The starting design was a 90-residue minibinder that laid one face of its β-sheet against helices and a strand of the target, an AMP-dependent synthetase/ligase domain-containing protein from Aeromicrobium. All structures and binding effects described here were computed, not measured.

Target sequence: MSSLAFEALDRHVIGGRADDLAVAGAARPVTYARLLELSAALGGGLRLLGVEPGTSVDLRVEPGLDQVVAVLAVVRLHLEVAEGGDPRLGGADPLRVHLGTDEYEWDTVLKAGAGNPAGAAERDPEGYSDRMRARFGHLLDPLLGGGTVTL

Starting design: SSTAEITAEGREGVSVRATRRRRDGRTTYLVEATVENAAGEDVEFYGVYRIAPDGSRELQVHKDSDVELTDEEAAERIEEIREVLEEAIR

The binder's Leu30 rested on target Tyr104, Thr108 and Val109. Along the neighboring binder strand, Arg17 formed a salt bridge with target Glu105, Thr19 and Arg21 lay against target Tyr104, and Arg23 hydrogen-bonded to the backbone of target Gly50. Binder Tyr46, Gln60 and His62 covered the target from Lys111 to Asn116. Each variant carried swaps in the binder and was compared with the best design so far, the baseline.

Glu32Ala+Asp64Asn was computed to be favorable and became the baseline. Position 32 still only grazed target Thr108, but Asn64 settled against target Lys111, which also gained a salt bridge with binder Glu44. Removing two carboxylates may have let Glu44 pair with that lysine, although neither swap was tested alone.

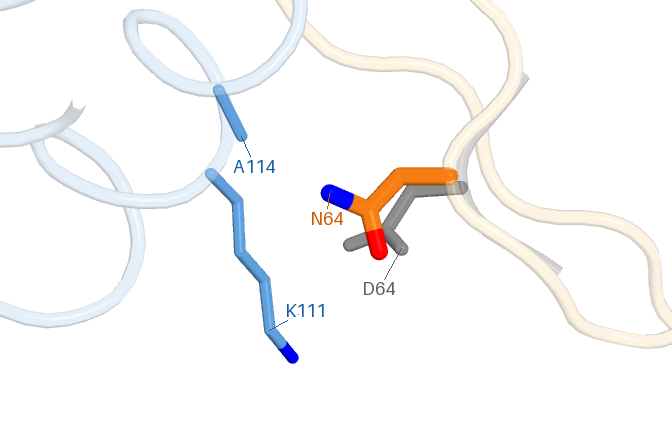
Asp64Asn is shown with the old side chain in gray, the new one in orange, and target Lys111 and Ala114 in blue. Dashes in these pictures mark polar contacts in a single prediction; the discussion ignores those that don't recur across predictions.

Ser15Arg was predicted to be neutral and was not kept. Neither side chain made lasting contact with the target, so the added charge apparently had no partner.

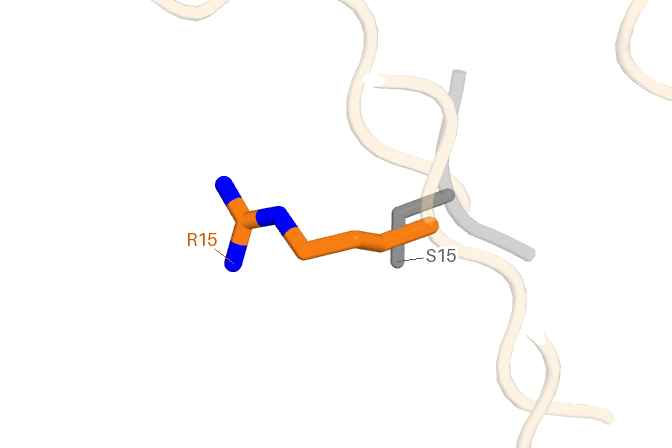
Ser15Arg, with no target residue near enough to draw.

Arg17Glu+Leu30Gln was strongly disfavored by the calculation. No reliable binding pose emerged. Judging from the old contacts, it put a negative charge opposite target Glu105 and a polar amide into the largely hydrophobic patch of target Leu49, Tyr104, Thr108 and Val109. Either could have been responsible.

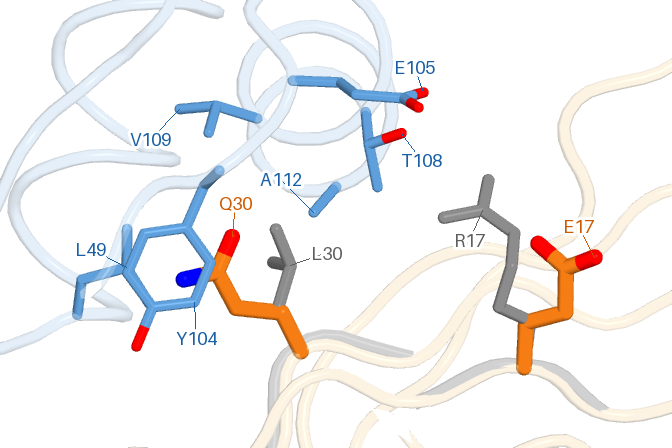
Arg17Glu+Leu30Gln, overlaid on the baseline pose near target Leu49, Tyr104, Glu105 and Val109.

Arg17Lys+Arg21Lys was predicted to be highly damaging. Both charges survived, yet Lys17 only brushed target Glu105, losing the salt bridge, while Lys21 still lay against target Leu99 and Tyr104. Arginine's longer reach or flat guanidinium group may have mattered at either site.

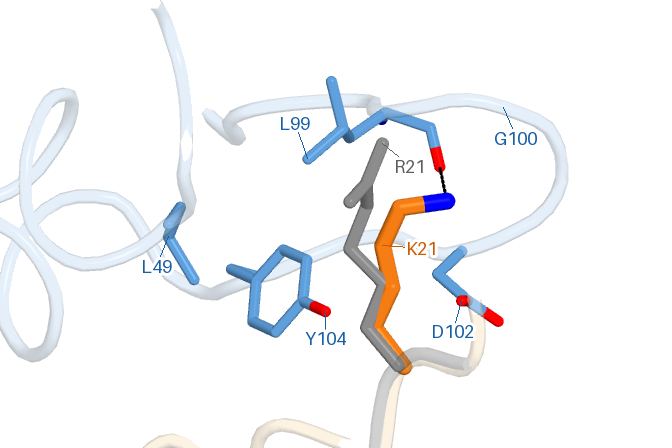
Arg21Lys beside target Leu49, Leu99, Asp102 and Tyr104.

Ala32Leu was computed to be very unfavorable, and the binder could not be placed with confidence. Alanine had made only glancing contact with target Thr108, but there may have been too little room beside that helix for a bulky, branched side chain.

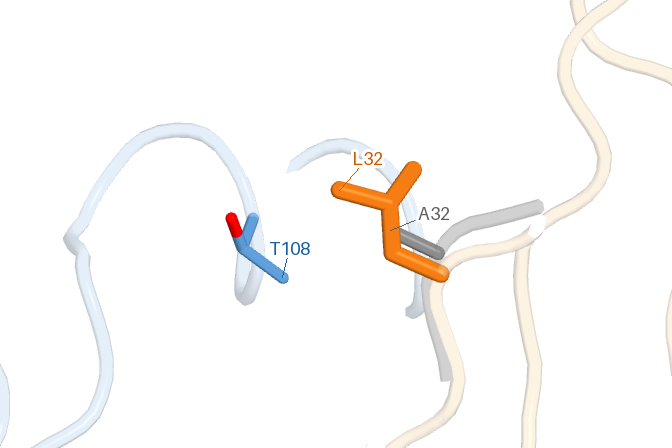
Ala32Leu opposite target Thr108.

Thr19Lys was strongly favored by the calculation and was carried forward. Lysine preserved threonine's contact with target Tyr104 and added a hydrogen bond to the backbone of target Glu103. Its methylene groups could plausibly lie along the aromatic ring while its amine reached a carbonyl too distant for threonine.

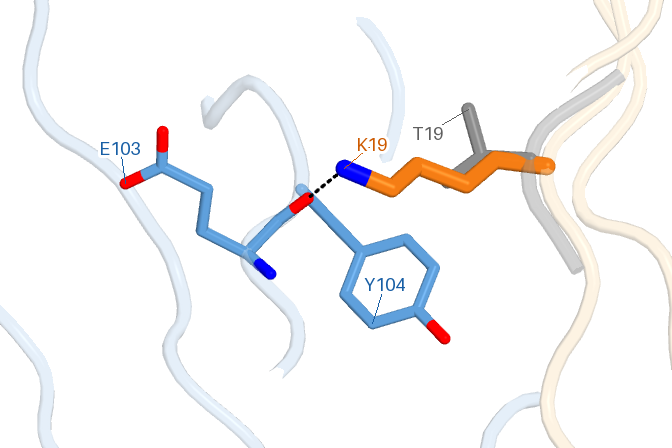
Thr19Lys next to target Glu103 and Tyr104.

Val14Thr+Ser15Arg+Arg23Lys was predicted to be advantageous, and all three swaps entered the baseline. Positions 14 and 15 stayed off the target, and Lys23 maintained the hydrogen bond to the backbone of target Gly50. Binder Arg21 newly leaned on target Leu49, suggesting a small adjustment of the strand that could not be assigned to one swap.

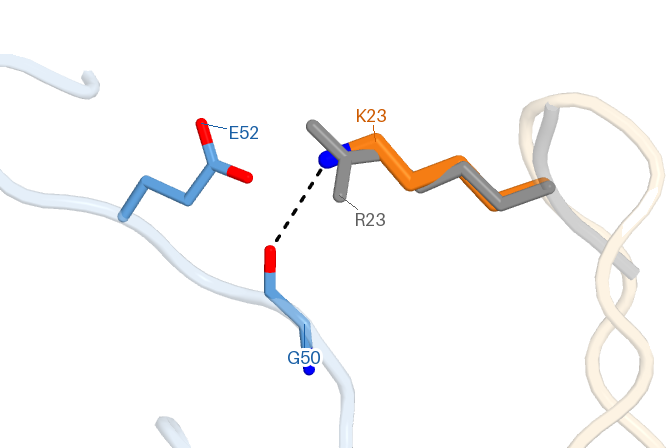
Arg23Lys near target Gly50 and Glu52.

Leu30Ile+Glu44Pro+Tyr46Trp was heavily disfavored by the calculation, which found no convincing pose. Isoleucine changed the shape offered to the hydrophobic patch. Proline removed the charge paired with target Lys111 and probably disturbed the binder strand, while tryptophan may have overfilled tyrosine's place against target Thr108, Lys111 and Ala112. These effects could not be separated.

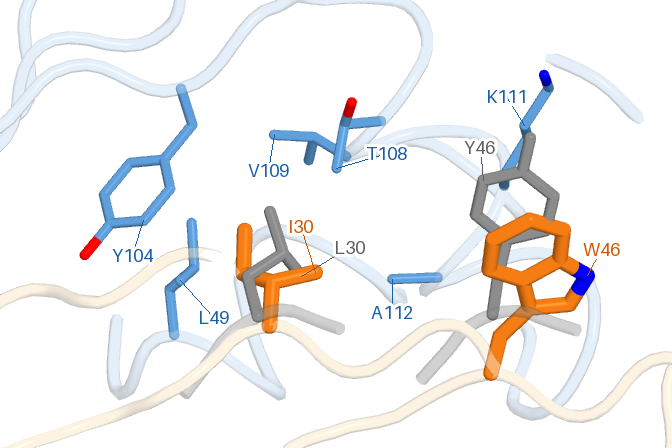
Leu30Ile+Tyr46Trp among target Leu49, Tyr104, Thr108, Val109, Lys111 and Ala112.

Glu12Phe+Val43Ala was predicted to be tolerated without benefit, so the baseline stood. Neither position engaged the target before or after, consistent with this indifference to side-chain size.

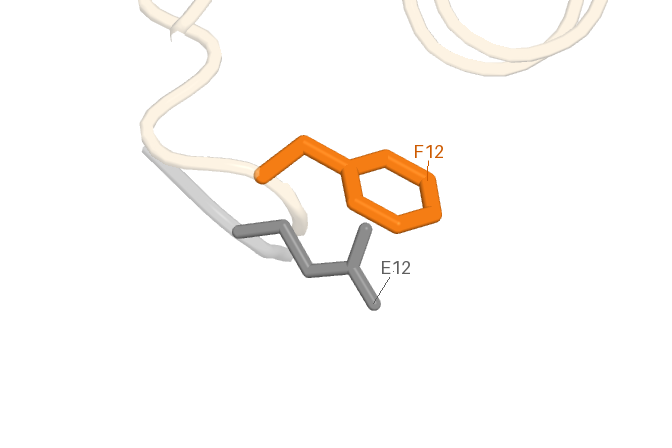
Glu12Phe, with no target residue within drawing range.

Thr3Lys+Leu30Asn was computed to be highly unfavorable. The model yielded no dependable complex. Because Thr3 had lain outside the interface, the likelier cause was the short, polar asparagine, poorly suited to covering target Leu49, Tyr104 and Val109.

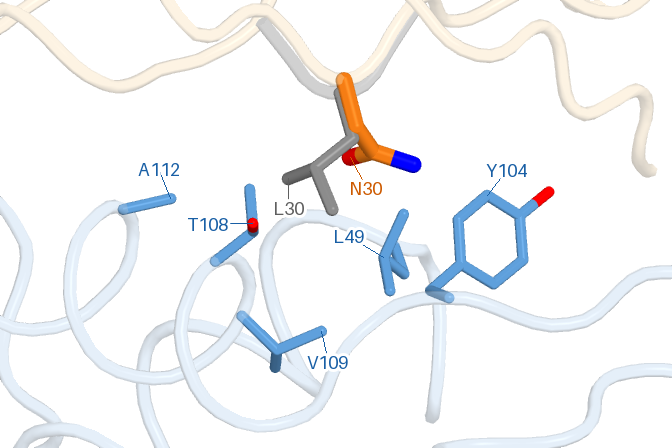
Leu30Asn, superimposed on the baseline pose by target Leu49, Tyr104, Thr108 and Val109.

Leu30Glu alone was predicted to be severely damaging, again leaving the binder's placement uncertain. This variant isolated position 30. Glutamate in the hydrophobic patch would give up leucine's nonpolar packing and shed water without a compensating charge, a reading that also fitted the two amides tried there.

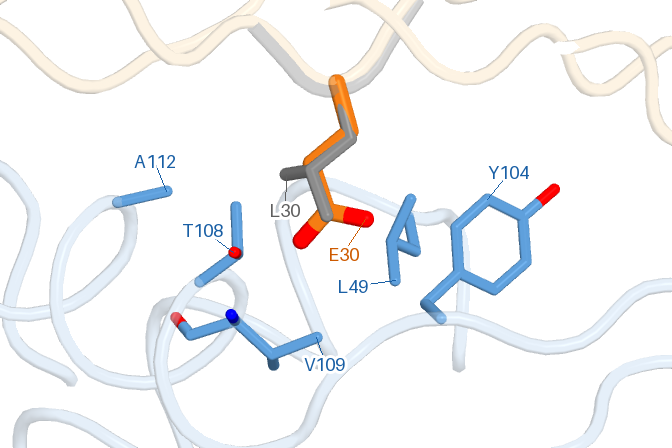
Leu30Glu, overlaid on the baseline pose facing target Leu49, Tyr104, Thr108 and Val109.

For Arg11Ala+Glu80Ala, the computed effect was neutral, and the swaps were not retained. Neither site held a contact with the target in either form. Binder His62 regained backbone hydrogen bonds to target Lys111 and Gly115 and contact with target Ala112, but these brought no net advantage.

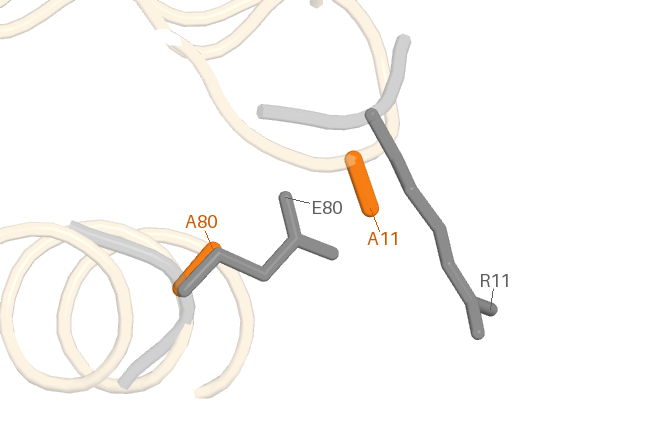
Arg11Ala+Glu80Ala, with no target residue close enough to show.

Arg17Lys by itself was predicted to be tolerated, leaving the baseline unchanged. The salt bridge to target Glu105 disappeared, so it seemed dispensable here. This cast suspicion on Arg21Lys in the earlier double swap, although the baseline had changed in between.

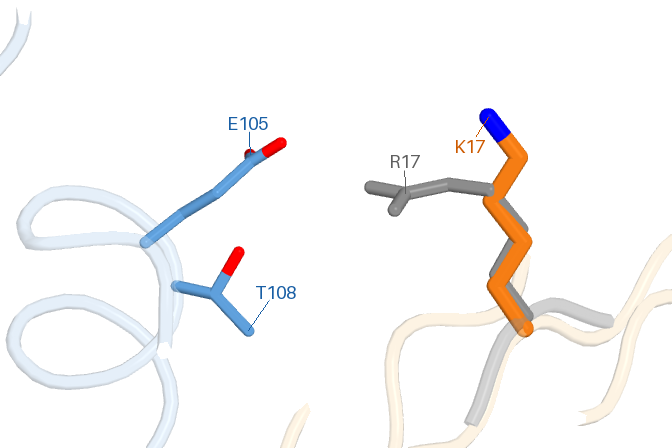
Arg17Lys beside target Glu105 and Thr108.

Thr3Tyr+Glu44Tyr+Asn64Gln was computed to be markedly unfavorable. Position 3 remained away from the target and Gln64 still touched target Lys111, but Tyr44 offered nothing in place of the salt bridge to that lysine. Binder Arg17 also let go of target Glu105. Losing the acid at position 44 was a plausible cause, though it was not isolated.

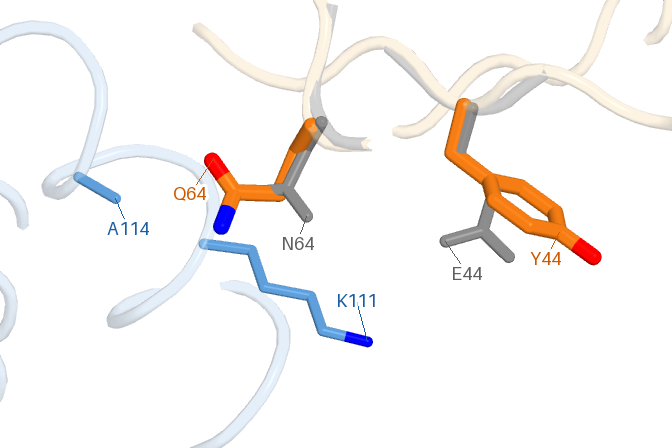
Glu44Tyr+Asn64Gln around target Lys111 and Ala114.

Ser2Tyr+Arg11Ala+Ala38Asp was strongly disfavored by the calculation. None of these positions held the target before or after, so their own contacts did not explain the result. The effect may have been indirect, since binder Arg17 lost its salt bridge to target Glu105 and binder Lys23 its hydrogen bond to target Gly50.

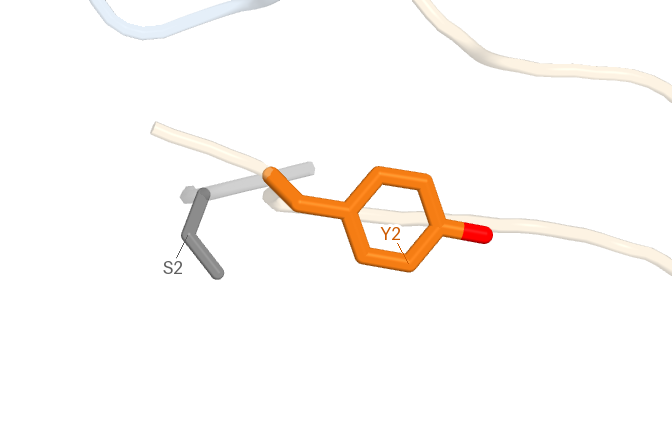
Ser2Tyr, with the baseline binder laid onto the variant's pose and no target residue near enough to draw.

Lys19Ser was predicted to be very damaging. Serine still met target Tyr104 but lost the hydrogen bond to the backbone of target Glu103. Renewed contacts from binder His62 to target Lys111, Ala112 and Gly115 did not compensate. Like threonine, serine was presumably too short to do both of lysine's jobs.

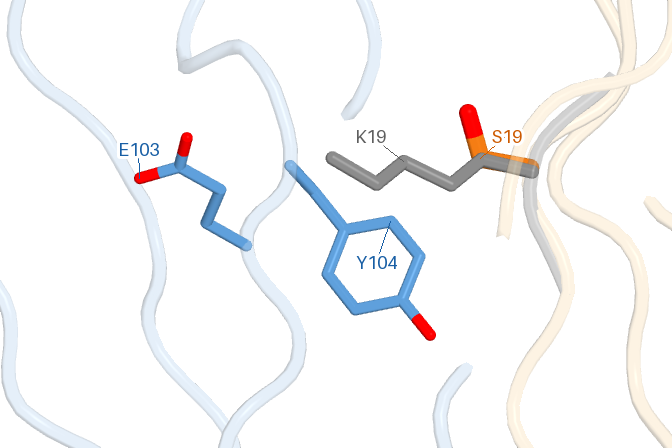
Lys19Ser alongside target Glu103 and Tyr104.

Arg20Gln+Arg21Ile+Leu30Glu was computed to be strongly unfavorable and gave no trustworthy pose. In the baseline, Arg20 made a backbone hydrogen bond to target Tyr104, while Arg21 lay on target Leu49 and Leu99 and hydrogen-bonded to the former's backbone. An isoleucine side chain could not make such a bond, but Leu30Glu alone had caused a similar collapse, so the other swaps could not be judged.

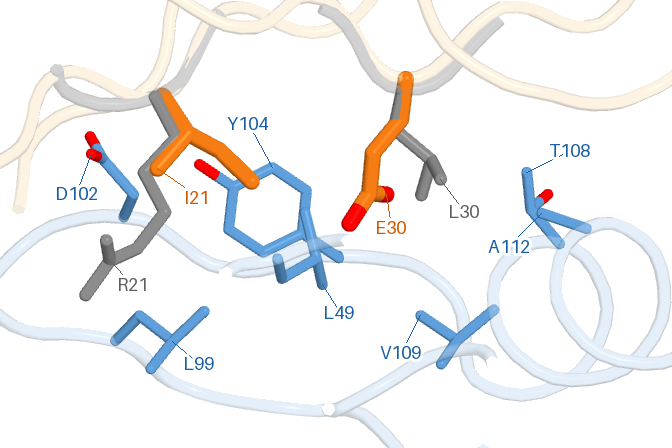
Arg21Ile+Leu30Glu, superimposed on the baseline pose near target Leu49, Leu99, Tyr104 and Val109.

The best design overall carried Val14Thr+Ser15Arg+Thr19Lys+Arg23Lys+Glu32Ala+Asp64Asn. It was strongly favored over the starting design by the calculation, and its interface was predicted with confidence.

Final design: SSTAEITAEGREGTRVRAKRRRKDGRTTYLVAATVENAAGEDVEFYGVYRIAPDGSRELQVHKNSDVELTDEEAAERIEEIREVLEEAIR

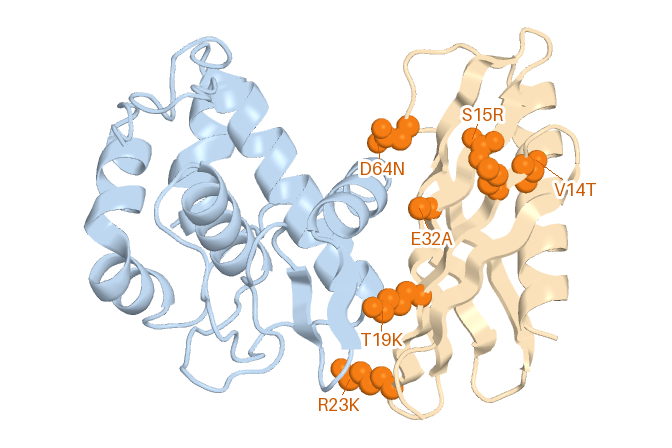
The final complex, with the target in pale blue, the binder in pale orange, and side chains that differ from the start as orange spheres.

Against this target, the predictions favored a sheet with a hydrophobic center and long polar side chains around it. At the center, binder Leu30 covered target Leu49, Tyr104, Thr108 and Val109, with binder Tyr46 against the adjoining target helix and binder Val48 on target Leu48. The clearest single gain came from lysine at binder position 19, long enough to lie on target Tyr104 and reach the backbone of target Glu103. Less directly, the predictions supported arginine at binder position 21, a basic hydrogen-bond donor at 23, and an acid at 44 with a neutral amide at 64, these last two facing target Lys111. Binder position 17 accepted arginine or lysine in the final background. The changes they argued against in the binder were polar or charged residues at 30, a bulky leucine in place of alanine at 32, and short side chains at 19.